# A helical minibinder against a lysozyme inhibitor domain

The starting design was an 82-residue helical minibinder that lay across the strands and loops of a C-type lysozyme inhibitor domain-containing protein from Rhodoferax sediminis. All structures and binding outcomes here were predicted by computer, and none was measured.

Target sequence: MAATLAGCATPGVHQGTGQAATVIASFVYRCESGRIIEAAYRADGTAAVRYAEQTHLMHVAVSGSGARYVGDGLEWWTKGTGAGAPGTLLRHSADDTTGAVIESCVQKQGRSP

Starting binder: SVSLETYRLGYIILRIFLDHEEAKKILKEVLKEGGAEDDPSKMSNKEFKKILKKVVSKYYKENDKSEDDKEMAMSIIDQFIQ

The predicted pose of the binder on its target:
Amino acid sequence: MAATLAGCATPGVHQGTGQAATVIASFVYRCESGRIIEAAYRADGTAAVRYAEQTHLMHVAVSGSGARYVGDGLEWWTKGTGAGAPGTLLRHSADDTTGAVIESCVQKQGRSP
Amino acid sequence: SVSLETYRLGYIILRIFLDHEEAKKILKEVLKEGGAEDDPSKMSNKEFKKILKKVVSKYYKENDKSEDDKEMAMSIIDQFIQ
């Protein structure tokens, strides 16, 4: 994409030195299907959400409740953190509406003995 | 005083751990209790970190969350808010 042509001087966008955004926290969720979602939340307001052997880079979006991330035609919606905290993976419809639920998940216990 | 970058990072951290509306409500409560500390441009990074920790503590107490989860959030605030 030619957007990198303007990277040194693009207003409001920083063309980095090739470093990935710093991960603040990473959680694992177990879904009703038996699948796993791994979400790594980054300092720049993005989340790397791994599902079905694919990793989706999502961006924090406006939400009235919980935290909502959008990217790759998907939404990742969480409410709080901690064991049992819900996470929902949904389609993001072409008309910018929230689509069908793909996965209903809960955060796995983060505590280690 | 707290930089815009630091303020934004603090809010991103809160959004990871807390419900967005609950975090907003509790932050307002903590700032009100602190009096004249409701303007980030007038507080130090140390004061801002203290406010973030108070918000997390209040949220976890009000929502009956585990101490382990609270300690994780506190640790992240310590690590990333200098």

Binder helix 1 set Leu9, Ile12, Ile13, Ile16 and Phe17 against target Ile24, Tyr41, Ala43, Gly45 and Thr81. The turn into helix 2 met the target's Ser63–Gly66 loop, while helix 4 reached target Thr22, Ile24, Phe27 and Arg111. Each new design changed binder residues in the current lead, the best design up to that point.

## Helix 1 and the turn beyond it

The first design was Asp19→Leu/Glu21→Thr. The aspartate had hydrogen-bonded to the backbone of target Gly66, and the glutamate had rested against target Gly64. Predicted affinity fell. No reliable pose emerged, though leucine's inability to form that hydrogen bond may have contributed.

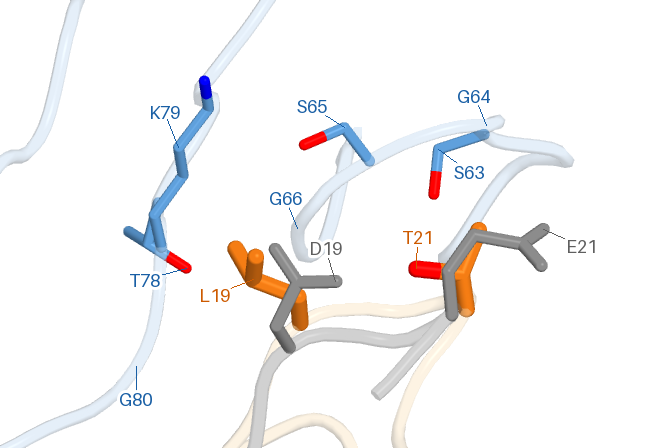
Asp19→Leu/Glu21→Thr laid onto the earlier pose near target Ser63–Gly66 and Lys79, with old side chains gray, new ones orange and target residues blue. In every panel, a dashed line is a polar contact in that particular model; the text follows the consensus of the predictions, so the two can differ.

Phe17→Asn/His20→Val replaced a ring lying against target Thr81 and a histidine that grazed target Ser63 and Gly66. Computed binding went down sharply. The binder could not be placed with confidence, perhaps because small, polar asparagine could not cover the same surface as the ring.

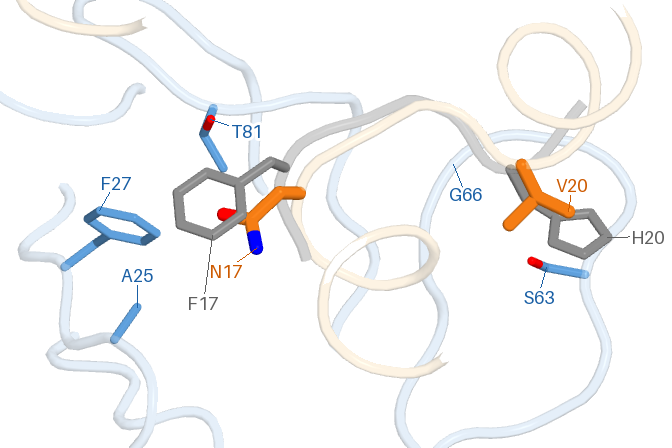
Phe17→Asn/His20→Val laid onto the earlier pose, with target Ala25, Phe27, Ser63, Gly66 and Thr81.

In Ile12→Lys/Phe80→Met, the isoleucine had contacted target Gly45, and the phenylalanine target Thr22 and Ile24. The modelled interface deteriorated badly, leaving no dependable pose. Burying a charge or losing an aromatic ring could each have been costly.

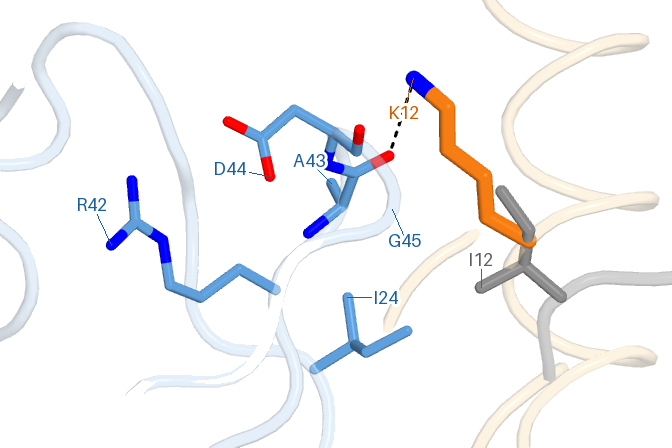
Ile12→Lys beside target Ile24 and Arg42–Gly45.

Phe17→Val/Asp19→Gln altered the binder's partners for target Thr81 and Gly66. Predicted affinity fell steeply, and the pose was uncertain. Valine offers less surface and glutamine lacks the charge, but the two effects could not be separated.

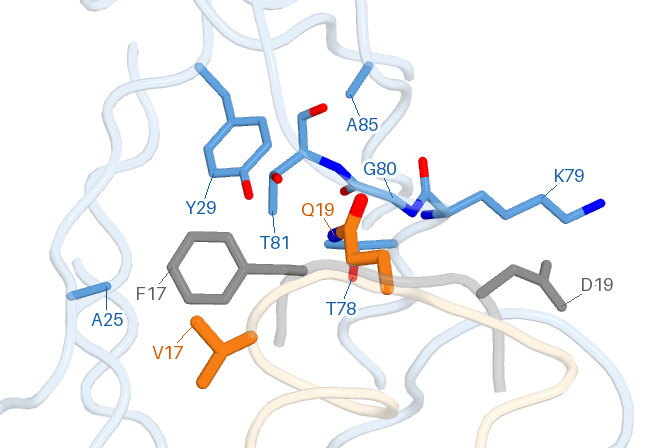
Phe17→Val/Asp19→Gln laid onto the earlier pose, near target Ala25 and Thr78–Thr81.

His20→Tyr exchanged a ring that only brushed target Ser63 and Gly66. The modelled interface improved, and this design became the current lead. Tyrosine touched the same residues just as lightly, and binder Tyr60 lost its hydrogen bond to target Thr81, so the contacts did not explain the gain.

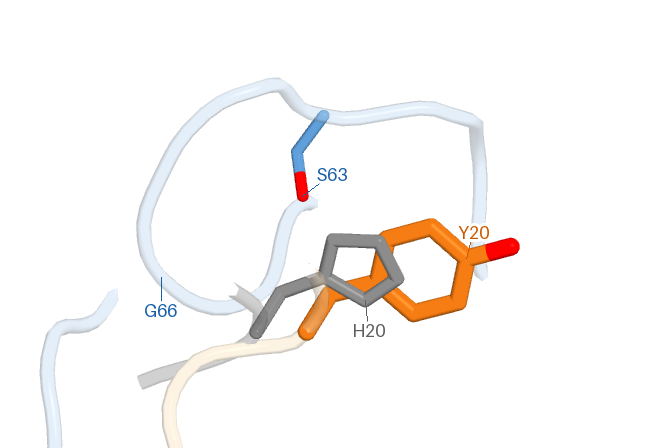
His20→Tyr beside target Ser63 and Gly66.

Next came Ile12→Asn/Arg15→Ala. The isoleucine had lain against target Asp44 and Gly45, while the arginine had touched target Val60 and hydrogen-bonded to the Ala61 backbone. Computed binding was essentially unchanged, and the current lead stayed. Asparagine kept the Gly45 contact and bonded to the backbone of target Ala43, possibly offsetting alanine's faint contact with target Val60 and Ala67.

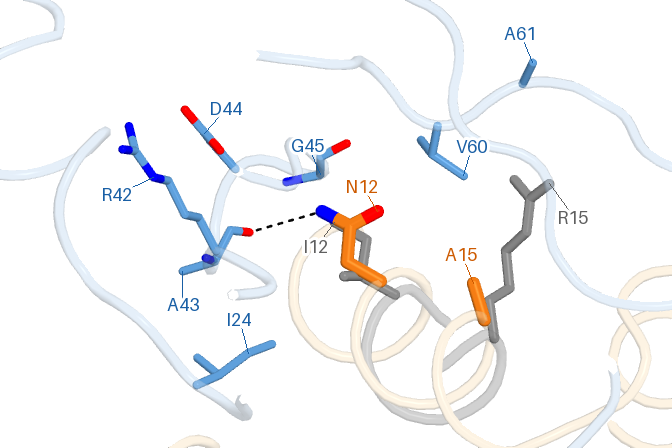
Ile12→Asn/Arg15→Ala with target Ala43–Gly45, Val60 and Ala61.

Phe17→Tyr/Tyr20→His added a hydroxyl to the ring on target Phe27 and Thr81, and restored histidine where tyrosine had skimmed target Ser63 and Gly66. Predicted affinity fell. Binder Tyr17 gained a hydrogen bond to the backbone of target Ile24 and binder His20 met target Ser65, but binder Ile12 left target Gly45. Undoing the earlier gain at position 20 may have been enough to explain the result.

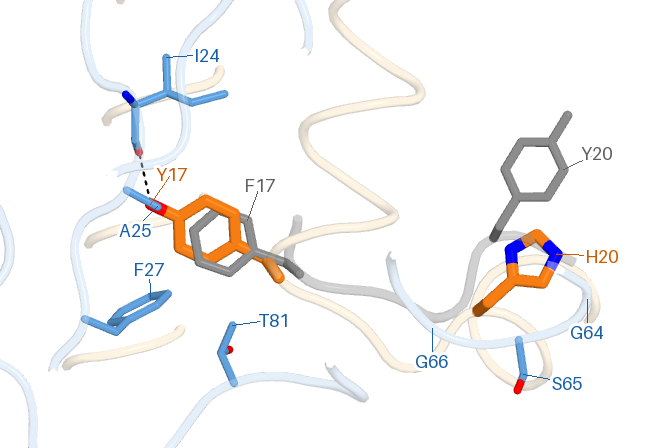
Phe17→Tyr/Tyr20→His with target Ile24, Phe27, Ser65 and Thr81.

Asp19→Ser/Glu21→Lys removed two acids, the first touching target Ser65 and bonding to the Gly66 backbone, the second lying on target Gly64. Computed binding went down. Serine stayed against the loop without the hydrogen bond, and lysine scarcely reached it, suggesting a looser hold there.

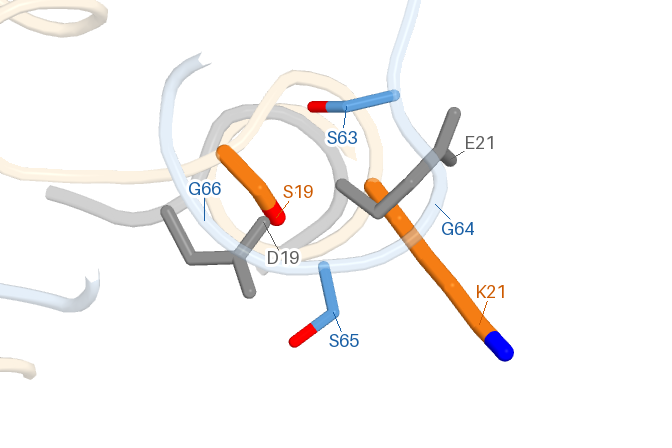
Asp19→Ser/Glu21→Lys at target Ser63–Gly66, with the old binder laid onto the new pose.

## Around target Ile24 and the rim of the interface

Lys65→Ser/Ile76→Leu changed a loop lysine that grazed target Thr81 and a helix 4 isoleucine seated on target Ile24. The modelled interface deteriorated. Serine made no lasting contact and leucine still met Ile24, so the contacts offered little explanation.

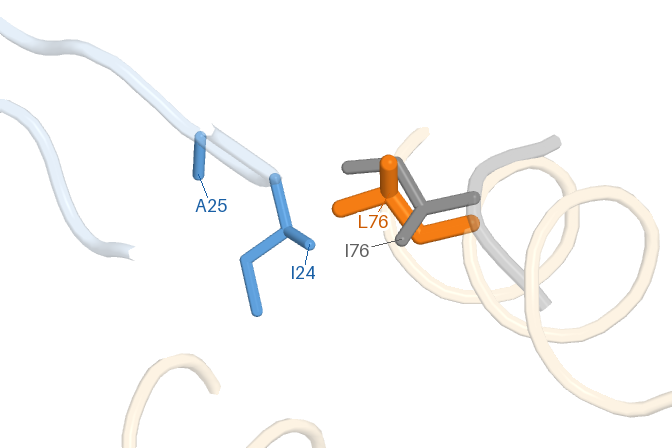
Ile76→Leu beside target Ile24 and Ala25.

Ile12→Asn/Ile76→Leu replaced one isoleucine on target Asp44 and Gly45 and another on target Ile24. Predicted affinity fell. Asparagine bonded to the backbone of target Ala43 and leucine remained on Ile24, but binder contacts with target Thr22, Ala61 and Gly64 disappeared. Both designs containing Leu76 had lost ground, hinting that its shape fitted poorly, although it was never tested alone.

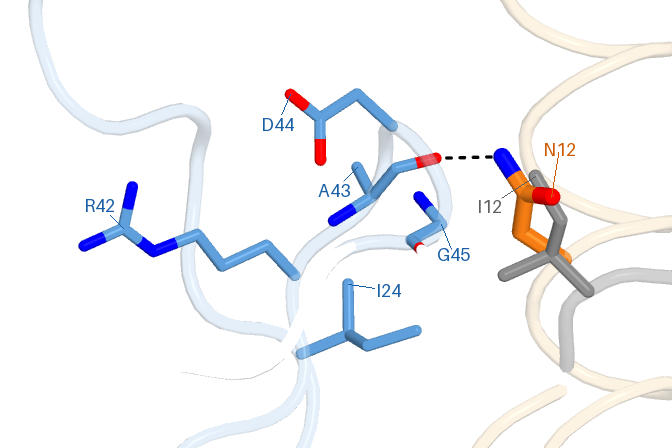
Ile12→Asn beside target Ile24 and Arg42–Gly45.

Glu21→Gly/Ile76→Val trimmed side chains that had rested on target Gly64 and Ile24, respectively. Computed binding went up, and both changes were carried forward. The smaller residues made only glancing contact, but binder Phe17 gained a contact with target Ala25 and a backbone-to-backbone hydrogen bond with target Thr81. Less bulk may have let helix 1 settle more closely.

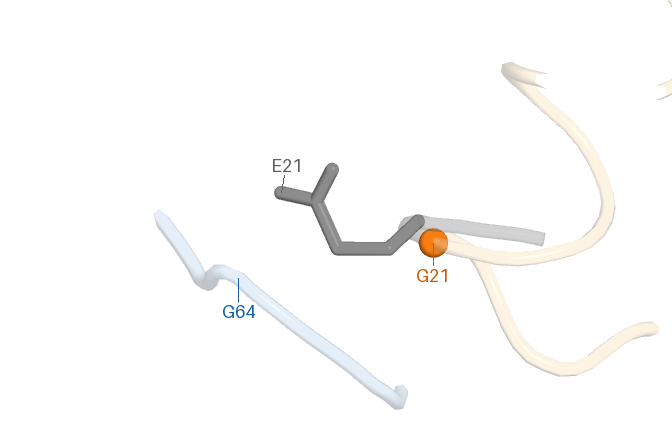
Glu21→Gly near target Gly64, with the old binder laid onto the new pose.

## The target's Ser63–Gly66 loop and Lys79

Gly21→Arg/Lys46→Arg replaced a glycine that skimmed target Gly64–Gly66 and a helix 3 lysine with no persistent target contact. Predicted affinity rose, making this the current lead. Binder Arg21 lay against target Ser65, while Arg46 still had no steady partner. Position 21 was therefore the likelier contributor, though neither change was isolated.

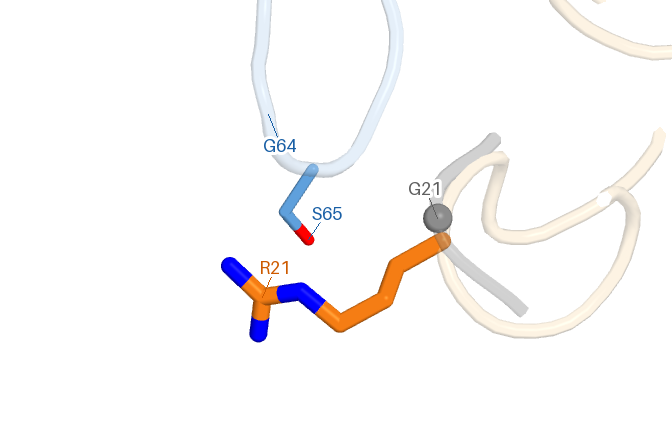
Gly21→Arg beside target Gly64 and Ser65.

In Asp19→Asn/Tyr20→Arg, the aspartate had hydrogen-bonded to target Ser65 and touched target Lys79, and the tyrosine had covered target Gly66. The modelled interface deteriorated greatly. The new arginine lay along the loop and bonded to the backbone of target Ser63, but asparagine hardly engaged, and binder Arg21 lost target Ser65. The added contacts apparently could not repay what was lost.

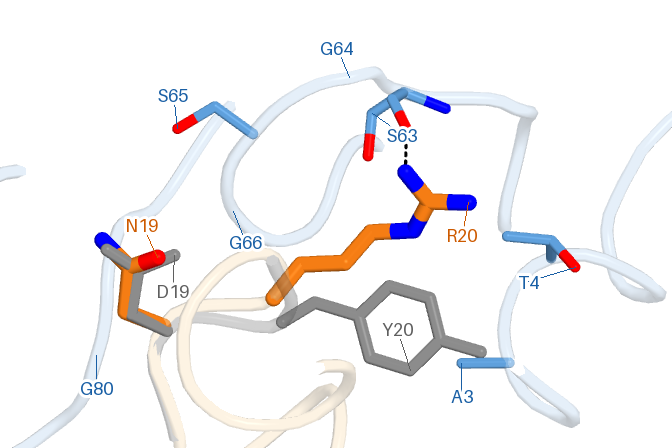
Asp19→Asn/Tyr20→Arg near target Ser63–Gly66 and Gly80, with the old binder laid onto the new pose.

Asp19→Ser changed only the residue facing target Ser65 and Lys79. Computed binding went far down. Serine merely brushed target Gly66, binder Phe17 lost its backbone-to-backbone bond with target Thr81, and binder Arg21 left target Ser65. The aspartate probably steadied the whole turn, since a carboxylate can accept hydrogen bonds from a loop and attract a nearby lysine.

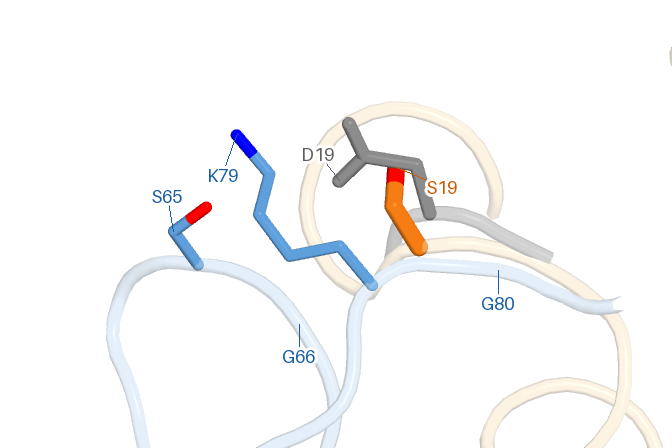
Asp19→Ser with target Ser65, Gly66, Lys79 and Gly80.

## The strands beneath helix 1 and the adjoining loops

Ile12→Leu/Ile16→Met reshaped two nonpolar side chains, the first on target Gly45 and the second on target Ile24 and Tyr41. Predicted affinity fell. Methionine kept both partners, whereas leucine only grazed its surroundings, including target Gly45 and Tyr69. A looser fit at position 12 was one plausible cause.

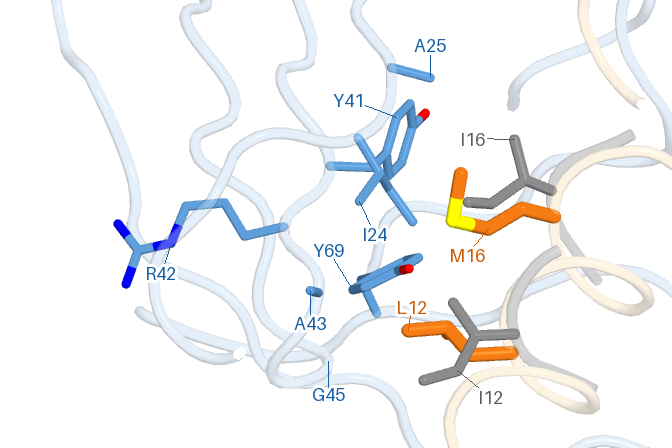
Ile12→Leu/Ile16→Met with target Ile24, Tyr41, Gly45 and Tyr69.

Ile12→His/Met72→Leu replaced the isoleucine on target Gly45 and a methionine touching target Phe27 and Arg111. The modelled interface improved, and both changes entered the current lead. Histidine lay against target Gly45 and Tyr69 and hydrogen-bonded to Tyr69 and the Arg42 backbone, while leucine kept target Phe27. A flat ring with polar nitrogens seemed suited to this partly polar site, although leucine may have shared the credit.

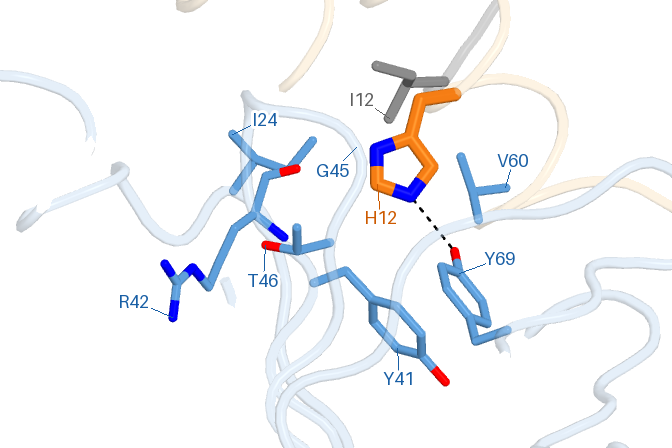
Ile12→His among target Tyr41, Arg42, Gly45, Val60 and Tyr69.

Asp19→Ser was then made in this background, where the aspartate rested against target Lys79. Predicted affinity fell sharply. Serine barely reached target Gly66, binder Arg21 lost target Gly64 and Ser65, and binder His12 lost its bond to target Tyr69. The spread of these losses again suggested that the aspartate helped position its neighbours.

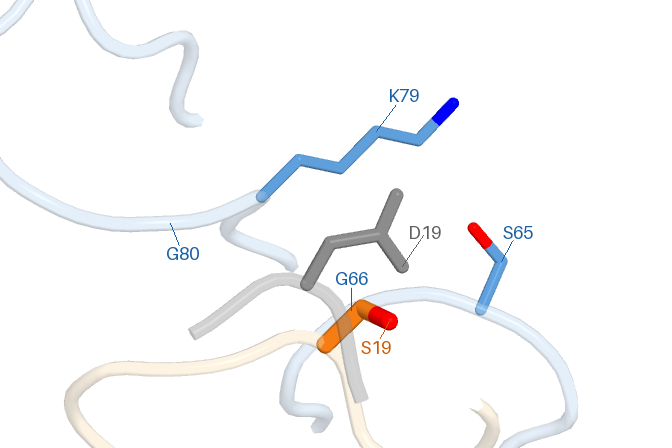
Asp19→Ser near target Ser65, Gly66, Lys79 and Gly80.

## The interface as a whole

The best design carried Ile12→His/His20→Tyr/Glu21→Arg/Lys46→Arg/Met72→Leu/Ile76→Val. Its interface was modelled with confidence, and its predicted affinity stood far above that of the starting design.

Final binder: SVSLETYRLGYHILRIFLDYREAKKILKEVLKEGGAEDDPSKMSNREFKKILKKVVSKYYKENDKSEDDKELAMSVIDQFIQ

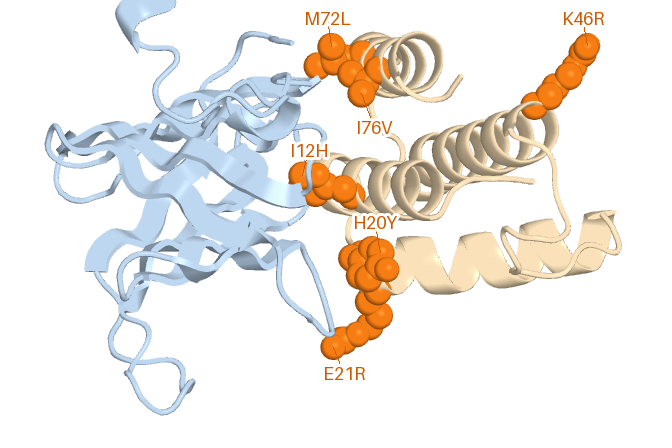
The final complex, with the target pale blue, the binder pale orange and side chains that differ from the start as orange spheres.

The predictions favored a nonpolar face over the target's strands: binder Ile16 on target Ile24 and Tyr41, Phe17 on target Ala25, Phe27 and Thr81, Leu72 on target Phe27, and Phe80 on target Thr22 and Ile24. Around it, they favored side chains that combine packing with polarity: binder His12 by target Arg42 and Tyr69, and binder Tyr20 and Arg21 along target Gly64–Gly66. The clearest evidence, from single changes, supported aspartate at binder position 19, near target Lys79, and tyrosine at position 20.

Above all, the predictions argued against replacing binder Asp19, since every design without it lost computed binding. With less certainty, because the changes came in pairs, they also disfavored shrinking binder Phe17, lysine or leucine at position 12, methionine at 16 or 80, and leucine at 76, where the smaller valine was retained.